The target was a DUF3788 family protein from the Terrabacteria group.

Target sequence: MSKTQEQLLRNPDIAPTAEVIAQALGEANNAYIKFIDELARLDIRVEWHYYSDVKSWLARGIYAWIGPRGGKKEKTVFWMSVWNGSFKVTFYFPDSARADALNLPLDDETKEMIASARKMAKIKIFPLTFDLRLEDQLEAVILLAGLRKGIK

Starting minibinder sequence: QDDLDNYNFYLKEIDGVTVMYAVNKKTGKVDGAAVLWPKSKEEVLEAAKKADPEIKKFLLELFQ

A model of the two together, with the target as the first chain:
């Protein structure tokens, strides 16, 4: 019934090059490019991998650092996928960070989304998903990426 | 303390729904699941009917 928007980048043989992504996103590609540029300023890189269990190329926003013992550490800041005409970004926040997220300079709609997000059952984690196609949607997502990056 | 470090996260597609599930590193058991890209309640419940029992219960709990 609600299957009018289709996820793209589902062929393992067609890697998500800049051209492939641009063709899939169309007018949303400008927002995507700006998003990548803003993430770089936060030292968050975007890595695409094919996940056979979901038959999809998905990206992770990754923050990496050198741990106290000199070992390489990394965390996933968000998950991202490409859909026809938009890209989607999902954060998983610990429930303990909900108050900090609500204190960000976000509009009322985004604050309501955060306040009403439900936890993953036994695990004290709540998801937030953004459907992005316009550059003016990016400020909220970048603020949340910055917050998520700083959570251990 | 948050529980993120205690879990490995995996992906599974069930009836067009992308599920992320969390496996406890010590017990090997699934302790939670979520839908990665939002779907309607109807779509998630239909997918839950086809899910393995350990994932099904958590998908159903999303709507309680």
């Amino acid at each position: 019934m609600s299957k009018t928007q289709e996820q793209l980048l589902r062929n393992p043989d067609i890697a998500p090059t800049a051209e492939v992504i641009a063709q899939a996103l169309g007018e949303a590609n400008n927002a995507y490019i700006k998003f990548i540029d803003e993430l770089a300023r936060l030292d968050i890189r975007v890595e695409w991998h094919y996940y056979s269990d979901v038959k999809s190329w998905l990206a992770r926003g990754i923050y990496a650092w050198i741990g106290p013992r000199g070992g390489k550490k990394e965390k996933t800041v968000f998950w991202m996928s490409v859909w026809n005409g938009s890209f989607k970004v999902t954060f998983y926040f610990p429930d303990s960070a909900r108050a900090d997220a609500l204190n960000l300079p976000l509009d009322d709609e985004t604050k309501e989304m955060i306040a009403s997000a439900r936890k993953m059952a036994k695990i004290k984690i709540f998801p937030l998903t953004f459907d992005l196609r316009l550059e003016d949607q990016l400020e909220a997502v970048i603020l949340l990426a910055g917050l998520r990056k700083g959570i251990k | 303390q948050d529980d993120l470090d205690n879990y490995n996260f995996y992906l599974k597609e069930i009836d067009g729904v992308t599920v992320m599930y969390a496996v406890n590193k010590k017990t090997g058991k699934v302790d939670g699941a979520a839908v990665l890209w939002p779907k309607s309640k109807e779509e998630v419940l239909e997918a839950a009917k086809k899910a393995d029992p350990e994932i099904k219960k958590f998908l159903l709990e999303l709507f309680q």

All structures and effects on binding were computed, and none was tested by experiment.

## Round 1: D3E

The binder was first modified through D3E, and its predicted affinity for the target held about steady. D3, in a binder loop, had no stable contact, whereas the longer glutamate reached target K124. That contact brought no evident benefit, and the starting design was retained.

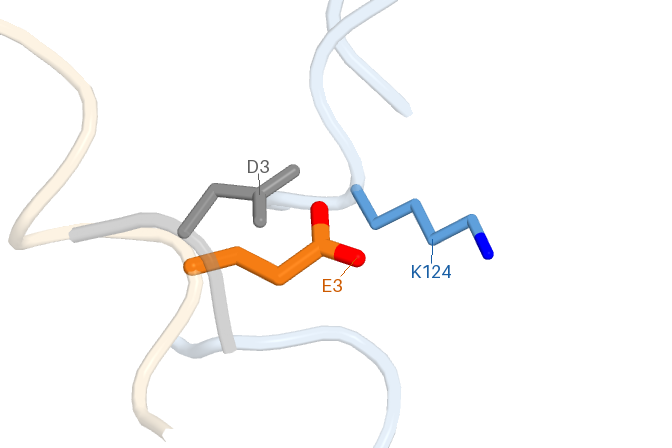
D3E beside target K124, with the old side chain in gray, the new one in orange and the target in blue. Each close-up shows one of several predicted models, with close polar atoms joined by dashes; the discussion ignores those that don't recur across predictions.

## Round 2: D2S, E61R and Q64L

Under D2S, E61R and Q64L, modelled affinity was essentially unchanged. At binder position 2, serine traded packing against target P94 and a hydrogen bond to S96 for a hydrogen bond to the backbone of target K152. R61, in the binder's second helix, gained a backbone hydrogen bond to target R118, and L64 kept the one Q64 had made. The mutations were not carried forward.

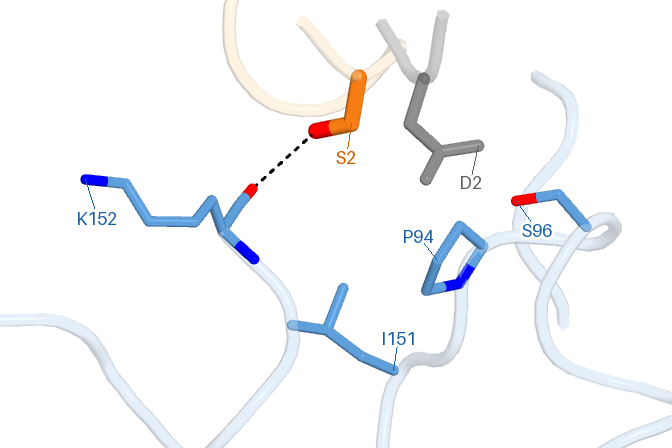
D2S with target P94, S96, I151 and K152.

## Round 3: L11E, A33K and P38I

For L11E, A33K and P38I, the prediction was much weaker binding. Binder L11, on the first strand, had rested against target Y51, V54 and W79, while A33 had grazed target M120 and P38 had met target T129. The variant could not be placed reliably, so its contacts were unknown, and it was discarded. A charge facing the hydrophobic patch around position 11 was a plausible cause, although no mutation was tested alone.

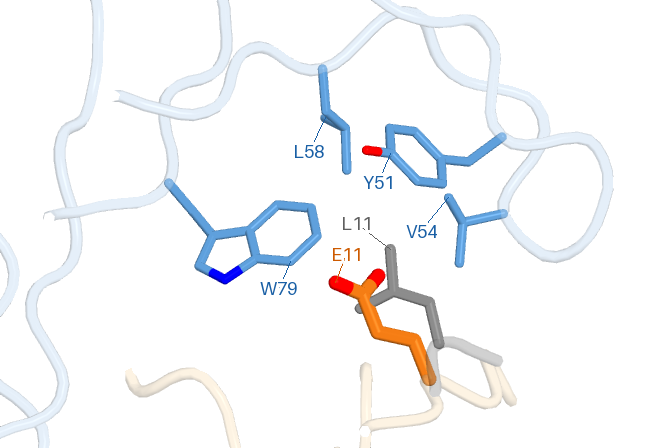
L11E overlaid on the earlier design's pose, with target Y51, V54, L58 and W79.

## Round 4: F9H, K12I and E13Q

The first strand was altered through F9H, K12I and E13Q, and predicted affinity fell sharply. H9 lost the phenylalanine's packing against target I125, while position 12 stayed peripheral. Q13 replaced a salt bridge to target R10 with a hydrogen bond, preserving backbone pairing with target D53 and packing against V54. Reduced hydrophobic contact at position 9 may have contributed, and the starting design remained the best design so far.

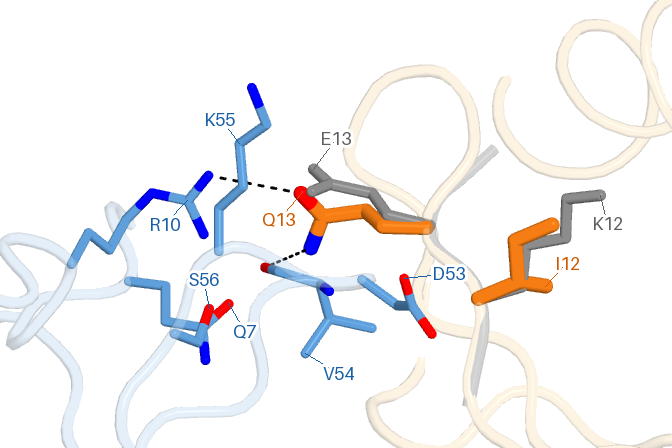
E13Q and K12I near target R10, D53 and V54.

## Round 5: K12R, L36P and F58M

Under K12R, L36P and F58M, computed affinity went down. Binder L36, in a loop, had lain against target W79, T90 and Y92. Proline gave up this packing, although it kept the backbone hydrogen bond to T90 and added one to target T129. R12 remained marginal, M58 only brushed target A121 where phenylalanine had packed, and binder T18 lost contact with target V54. The set was rejected, with the uncovered aromatic surface a likely contributor to the decline.

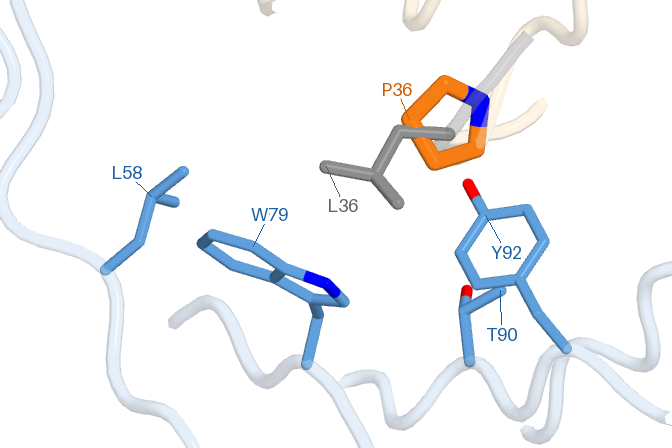
L36P with target L58, W79, T90 and Y92.

## Round 6: Q64R

As for Q64R, predicted binding stayed about where it was. The binder's last residue lost its backbone hydrogen bond to target R118 and retained only a glancing contact, which suggested that the bond contributed little. Glutamine was kept.

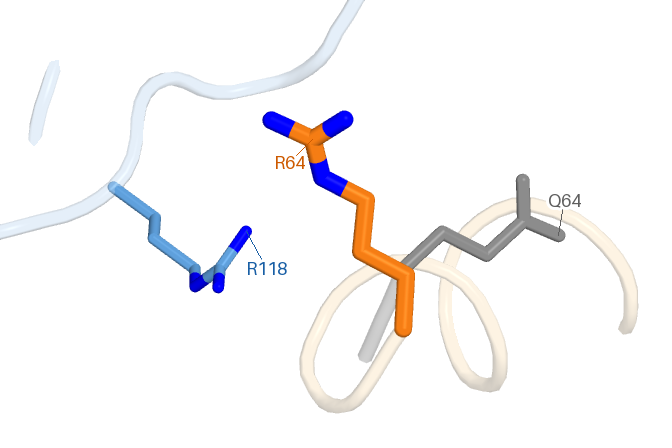
Q64R beside target R118.

## Round 7: F9L, E13R and E61V

The binder was next changed through F9L, E13R and E61V, and its modelled affinity dropped steeply. L9 did not maintain the packing against target I125, and V61 stayed at the fringe near target R118. R13 preserved the contacts with target D53 and V54 but lay against target R10, bringing positive charges together. Either this repulsion or the loss of the phenyl ring could have been costly, and the variant was set aside.

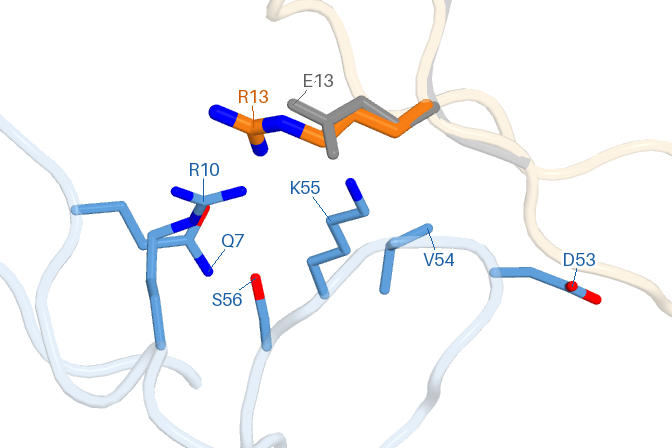
E13R near target R10, D53 and V54.

## Round 8: A33Y, E61M and L62W

Under A33Y, E61M and L62W, expected affinity declined. Binder positions 33 and 61 still only skimmed the target, while W62 gained a backbone hydrogen bond to target R118 and L36 gained one to target T129. However, binder L11, T18 and F58 lost their respective contacts with target Y51, V54 and A121. Added bulk at the margin may have shifted the binder, and none of the mutations was kept.

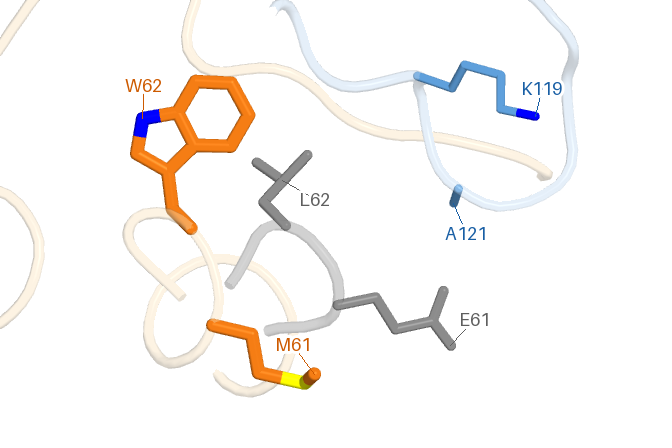
L62W and E61M with target K119 and A121.

## Round 9: L36Y, P38V and E43D

For L36Y, P38V and E43D, predicted binding was far weaker. Binder L36 and P38 had held their loop against target W79, T90, Y92 and T129, whereas E43, in the binder's first helix, had no lasting contact. Tyrosine may have been too large for the leucine's site, but no dependable arrangement of the complex emerged to support that explanation. The variant was dropped.

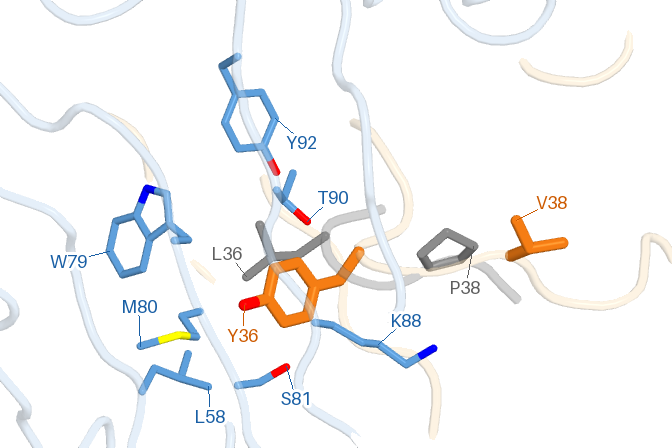
L36Y and P38V near target W79, K88, T90 and Y92.

## Round 10: Y7F, D31I and L36V

The design was modified through Y7F, D31I and L36V, and its computed affinity fell substantially. Binder F7 and I31 still met target I123, but position 31 lost target K122. Like proline, V36 made backbone hydrogen bonds to target T90 and T129 without reproducing the leucine's packing, perhaps because it was too short. Binder L11 also parted from target V54, and Q64 lost its bond to target R118. The starting design again stood.

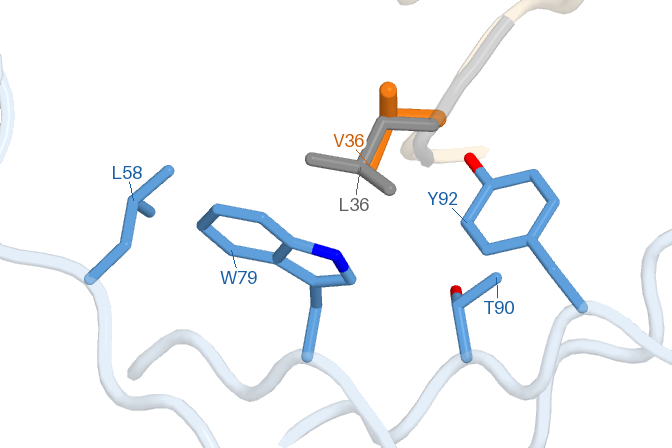
L36V with target L58, W79, T90 and Y92.

## Round 11: D2N, D3E and A34T

Under D2N, D3E and A34T, predicted affinity went up. N2 exchanged the contacts with target P94 and S96 for a hydrogen bond to the backbone of target K152, and E3 packed against target K124 and I125. On the binder's third strand, the larger T34 reached target Y92 as well as M120. D3E alone had been neutral, as had an earlier variant with the K152 bond, so the gain may have come from T34 or from the combination. All three mutations entered the best design so far.

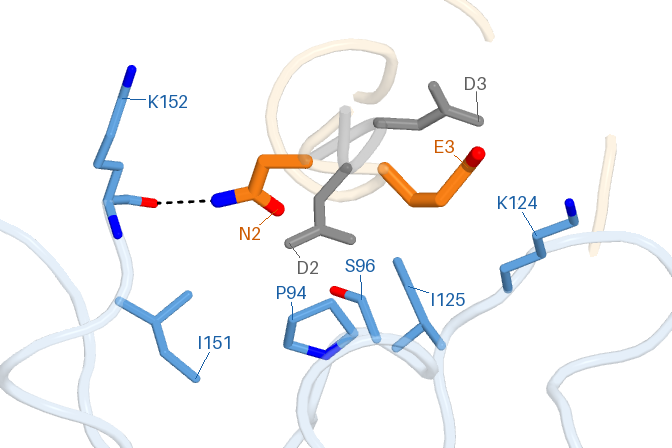
D3E and D2N with target P94, S96, K124, I125, I151 and K152.

## Round 12: L11P

In the case of L11P, modelled binding strengthened. Proline kept the leucine's contacts with target Y51, V54 and W79 and added L58. Binder N2, K12 and E61 gained packing against target I151, D53 and A121, respectively, while binder F9, W37 and F58 lost theirs against target I125, L58 and A121. Although proline often disrupts strands, its compact nonpolar ring appeared to suit this hydrophobic patch, and it was carried forward.

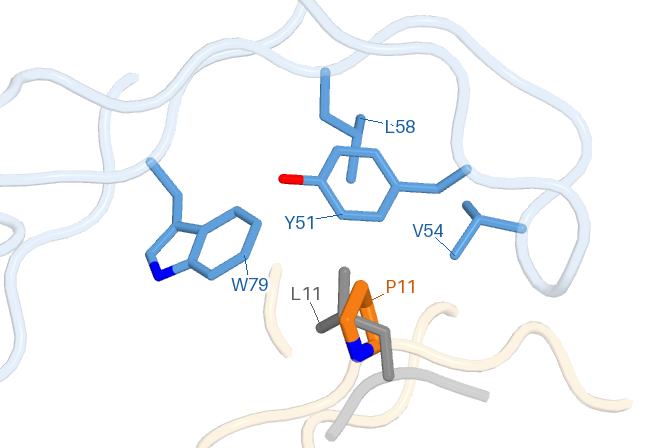
L11P with target Y51, V54, L58 and W79.

## Round 13: K12V, E13L and G32A

The binder was altered through K12V, E13L and G32A, and its predicted affinity rose. V12 drew back from target D53. L13 gave up the salt bridge to target R10 but retained backbone pairing with D53 and packing against V54, indicating that the charge was dispensable here. The methyl group of A32 lay against target M120 and I123, where glycine had made almost no contact.

Elsewhere, binder F9 settled against target Y92 and M120, and E3 formed a hydrogen bond to the backbone of target K124. Binder T34, W37 and E61 lost contact with target Y92, T90 and A121, respectively. Closer nonpolar packing around M120 may have outweighed these losses, and the variant became the best design so far.

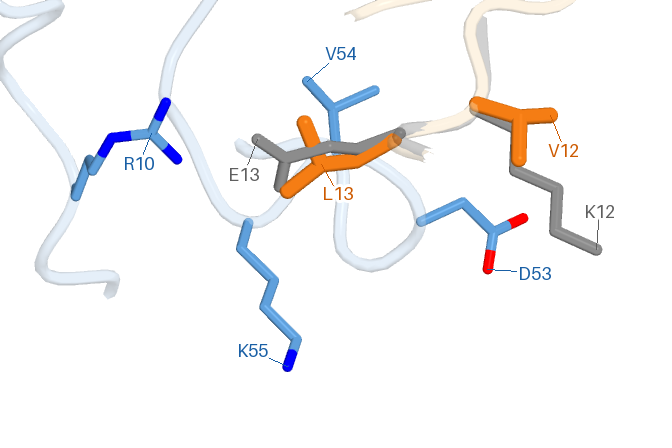
E13L and K12V with target R10, D53, V54 and K55.

## Round 14: P38K

Under P38K, computed affinity decreased. Lysine still packed against target T129. Binder D31 gained contact with target K122 and L36 a backbone hydrogen bond to T129, while W37 lost target V89. These changes did not clearly explain the result, though proline's rigidity may have helped to shape the binder loop. P38 was retained.

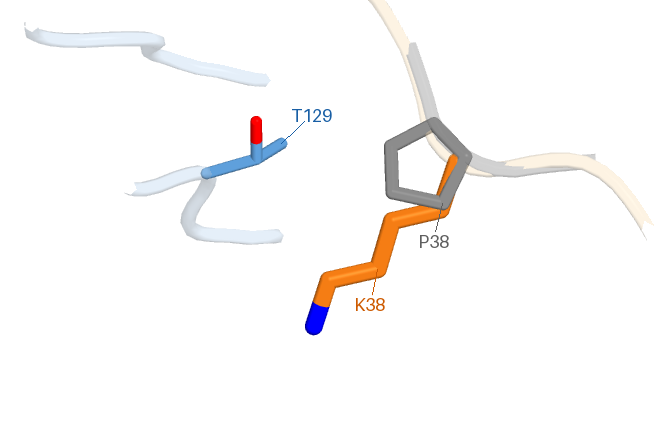
P38K beside target T129.

## Round 15: N2L, A22E and D31E

For N2L, A22E and D31E, binding was predicted to weaken greatly. By this stage, binder N2 lay against target P94 and I151 and bonded to the K152 backbone, while A22 and D31 sat loosely near target I123. The variant had no trustworthy placement and was rejected. A leucine side chain could not have supplied the hydrogen bond, and a glutamate at position 22 may have been poorly tolerated near a nonpolar surface.

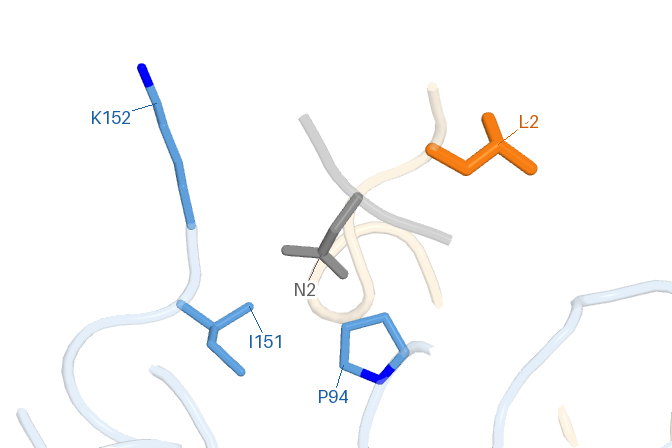
N2L with target P94, I151 and K152.

## Round 16: N2Y, T18V and W37S

The design was changed through N2Y, T18V and W37S, and its expected affinity fell markedly. Binder W37 had spanned target W79, M80, S81, W83, K88 and V89, a surface that serine was probably too small to cover. The mutations also put at risk the hydrogen bond from N2 and the packing of T18 against target V54. The modelled complex was too uncertain to reveal new contacts, and the set was discarded.

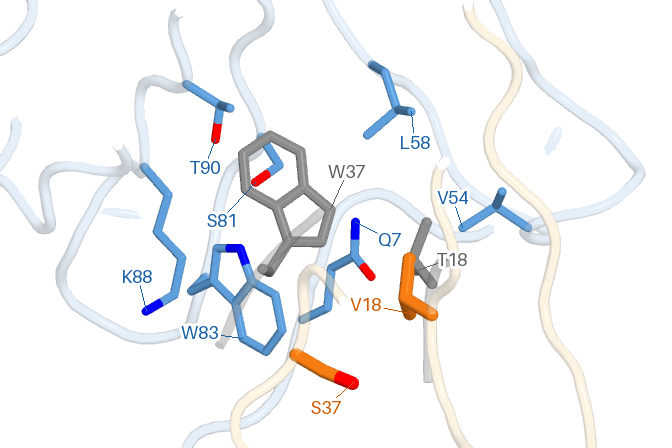
W37S and T18V near target V54, S81, W83 and K88.

## Round 17: V44T

Under V44T, predicted affinity held roughly steady. Neither residue at this position in the binder's first helix made a persistent contact with the target, consistent with the neutral result. Valine was kept.

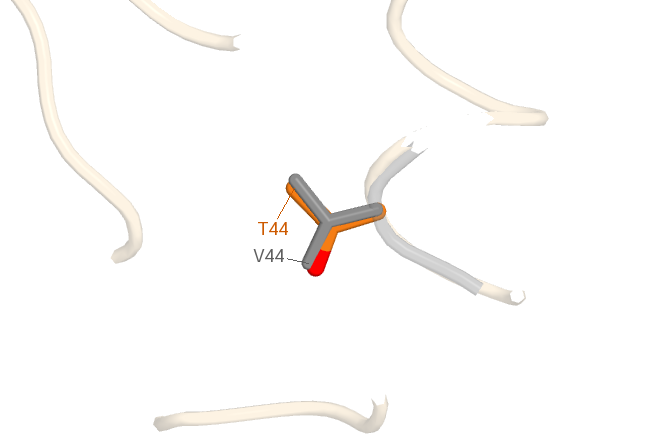
V44T, with no target residue near enough to be drawn.

## The final design and the target's preferences

The best design overall came from round 13 and carried D2N, D3E, L11P, K12V, E13L, G32A and A34T. It was predicted to bind far better than the starting design, with a confidently modelled interface.

Final sequence: QNELDNYNFYPVLIDGVTVMYAVNKKTGKVDAATVLWPKSKEEVLEAAKKADPEIKKFLLELFQ

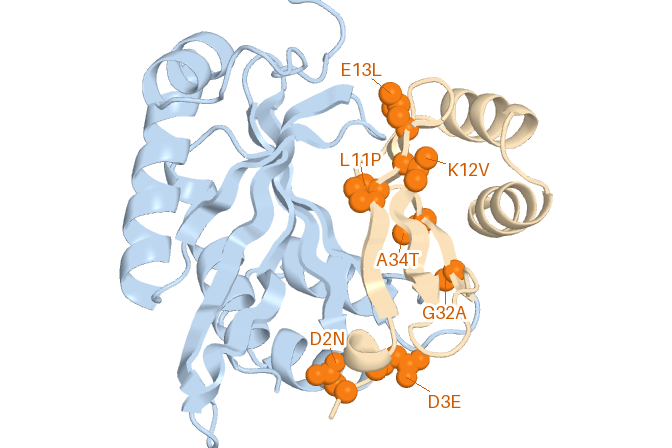
The final complex, with the target in pale blue, the binder in pale orange and the side chains that differ from the start as orange spheres.

The predictions favored a largely nonpolar binding face. Its central loop presented leucine at position 36 to target W79, T90 and Y92, tryptophan at 37 to the surface around target W83, and proline at 38 to target T129. Proline was preferred to leucine at binder position 11, against target V54, L58 and W79, with binder T18 and M20 covering the same region. Of these preferences, only the two prolines were established by single mutations.

Around target Y92, M120, I123 and I125, the favored design combined binder L4 and aromatic Y7 and F9 with small side chains at 32 and 34. Polar N2 and E3 bonded to the target backbone, while position 13 paired its backbone with target D53 and needed no charge.

The predictions disfavored lysine at binder position 38. They also disfavored combinations that replaced F9, L36 or W37, placed glutamate at 11 or 22, set arginine at 13 opposite target R10, or added bulky aromatics at 33 and 62.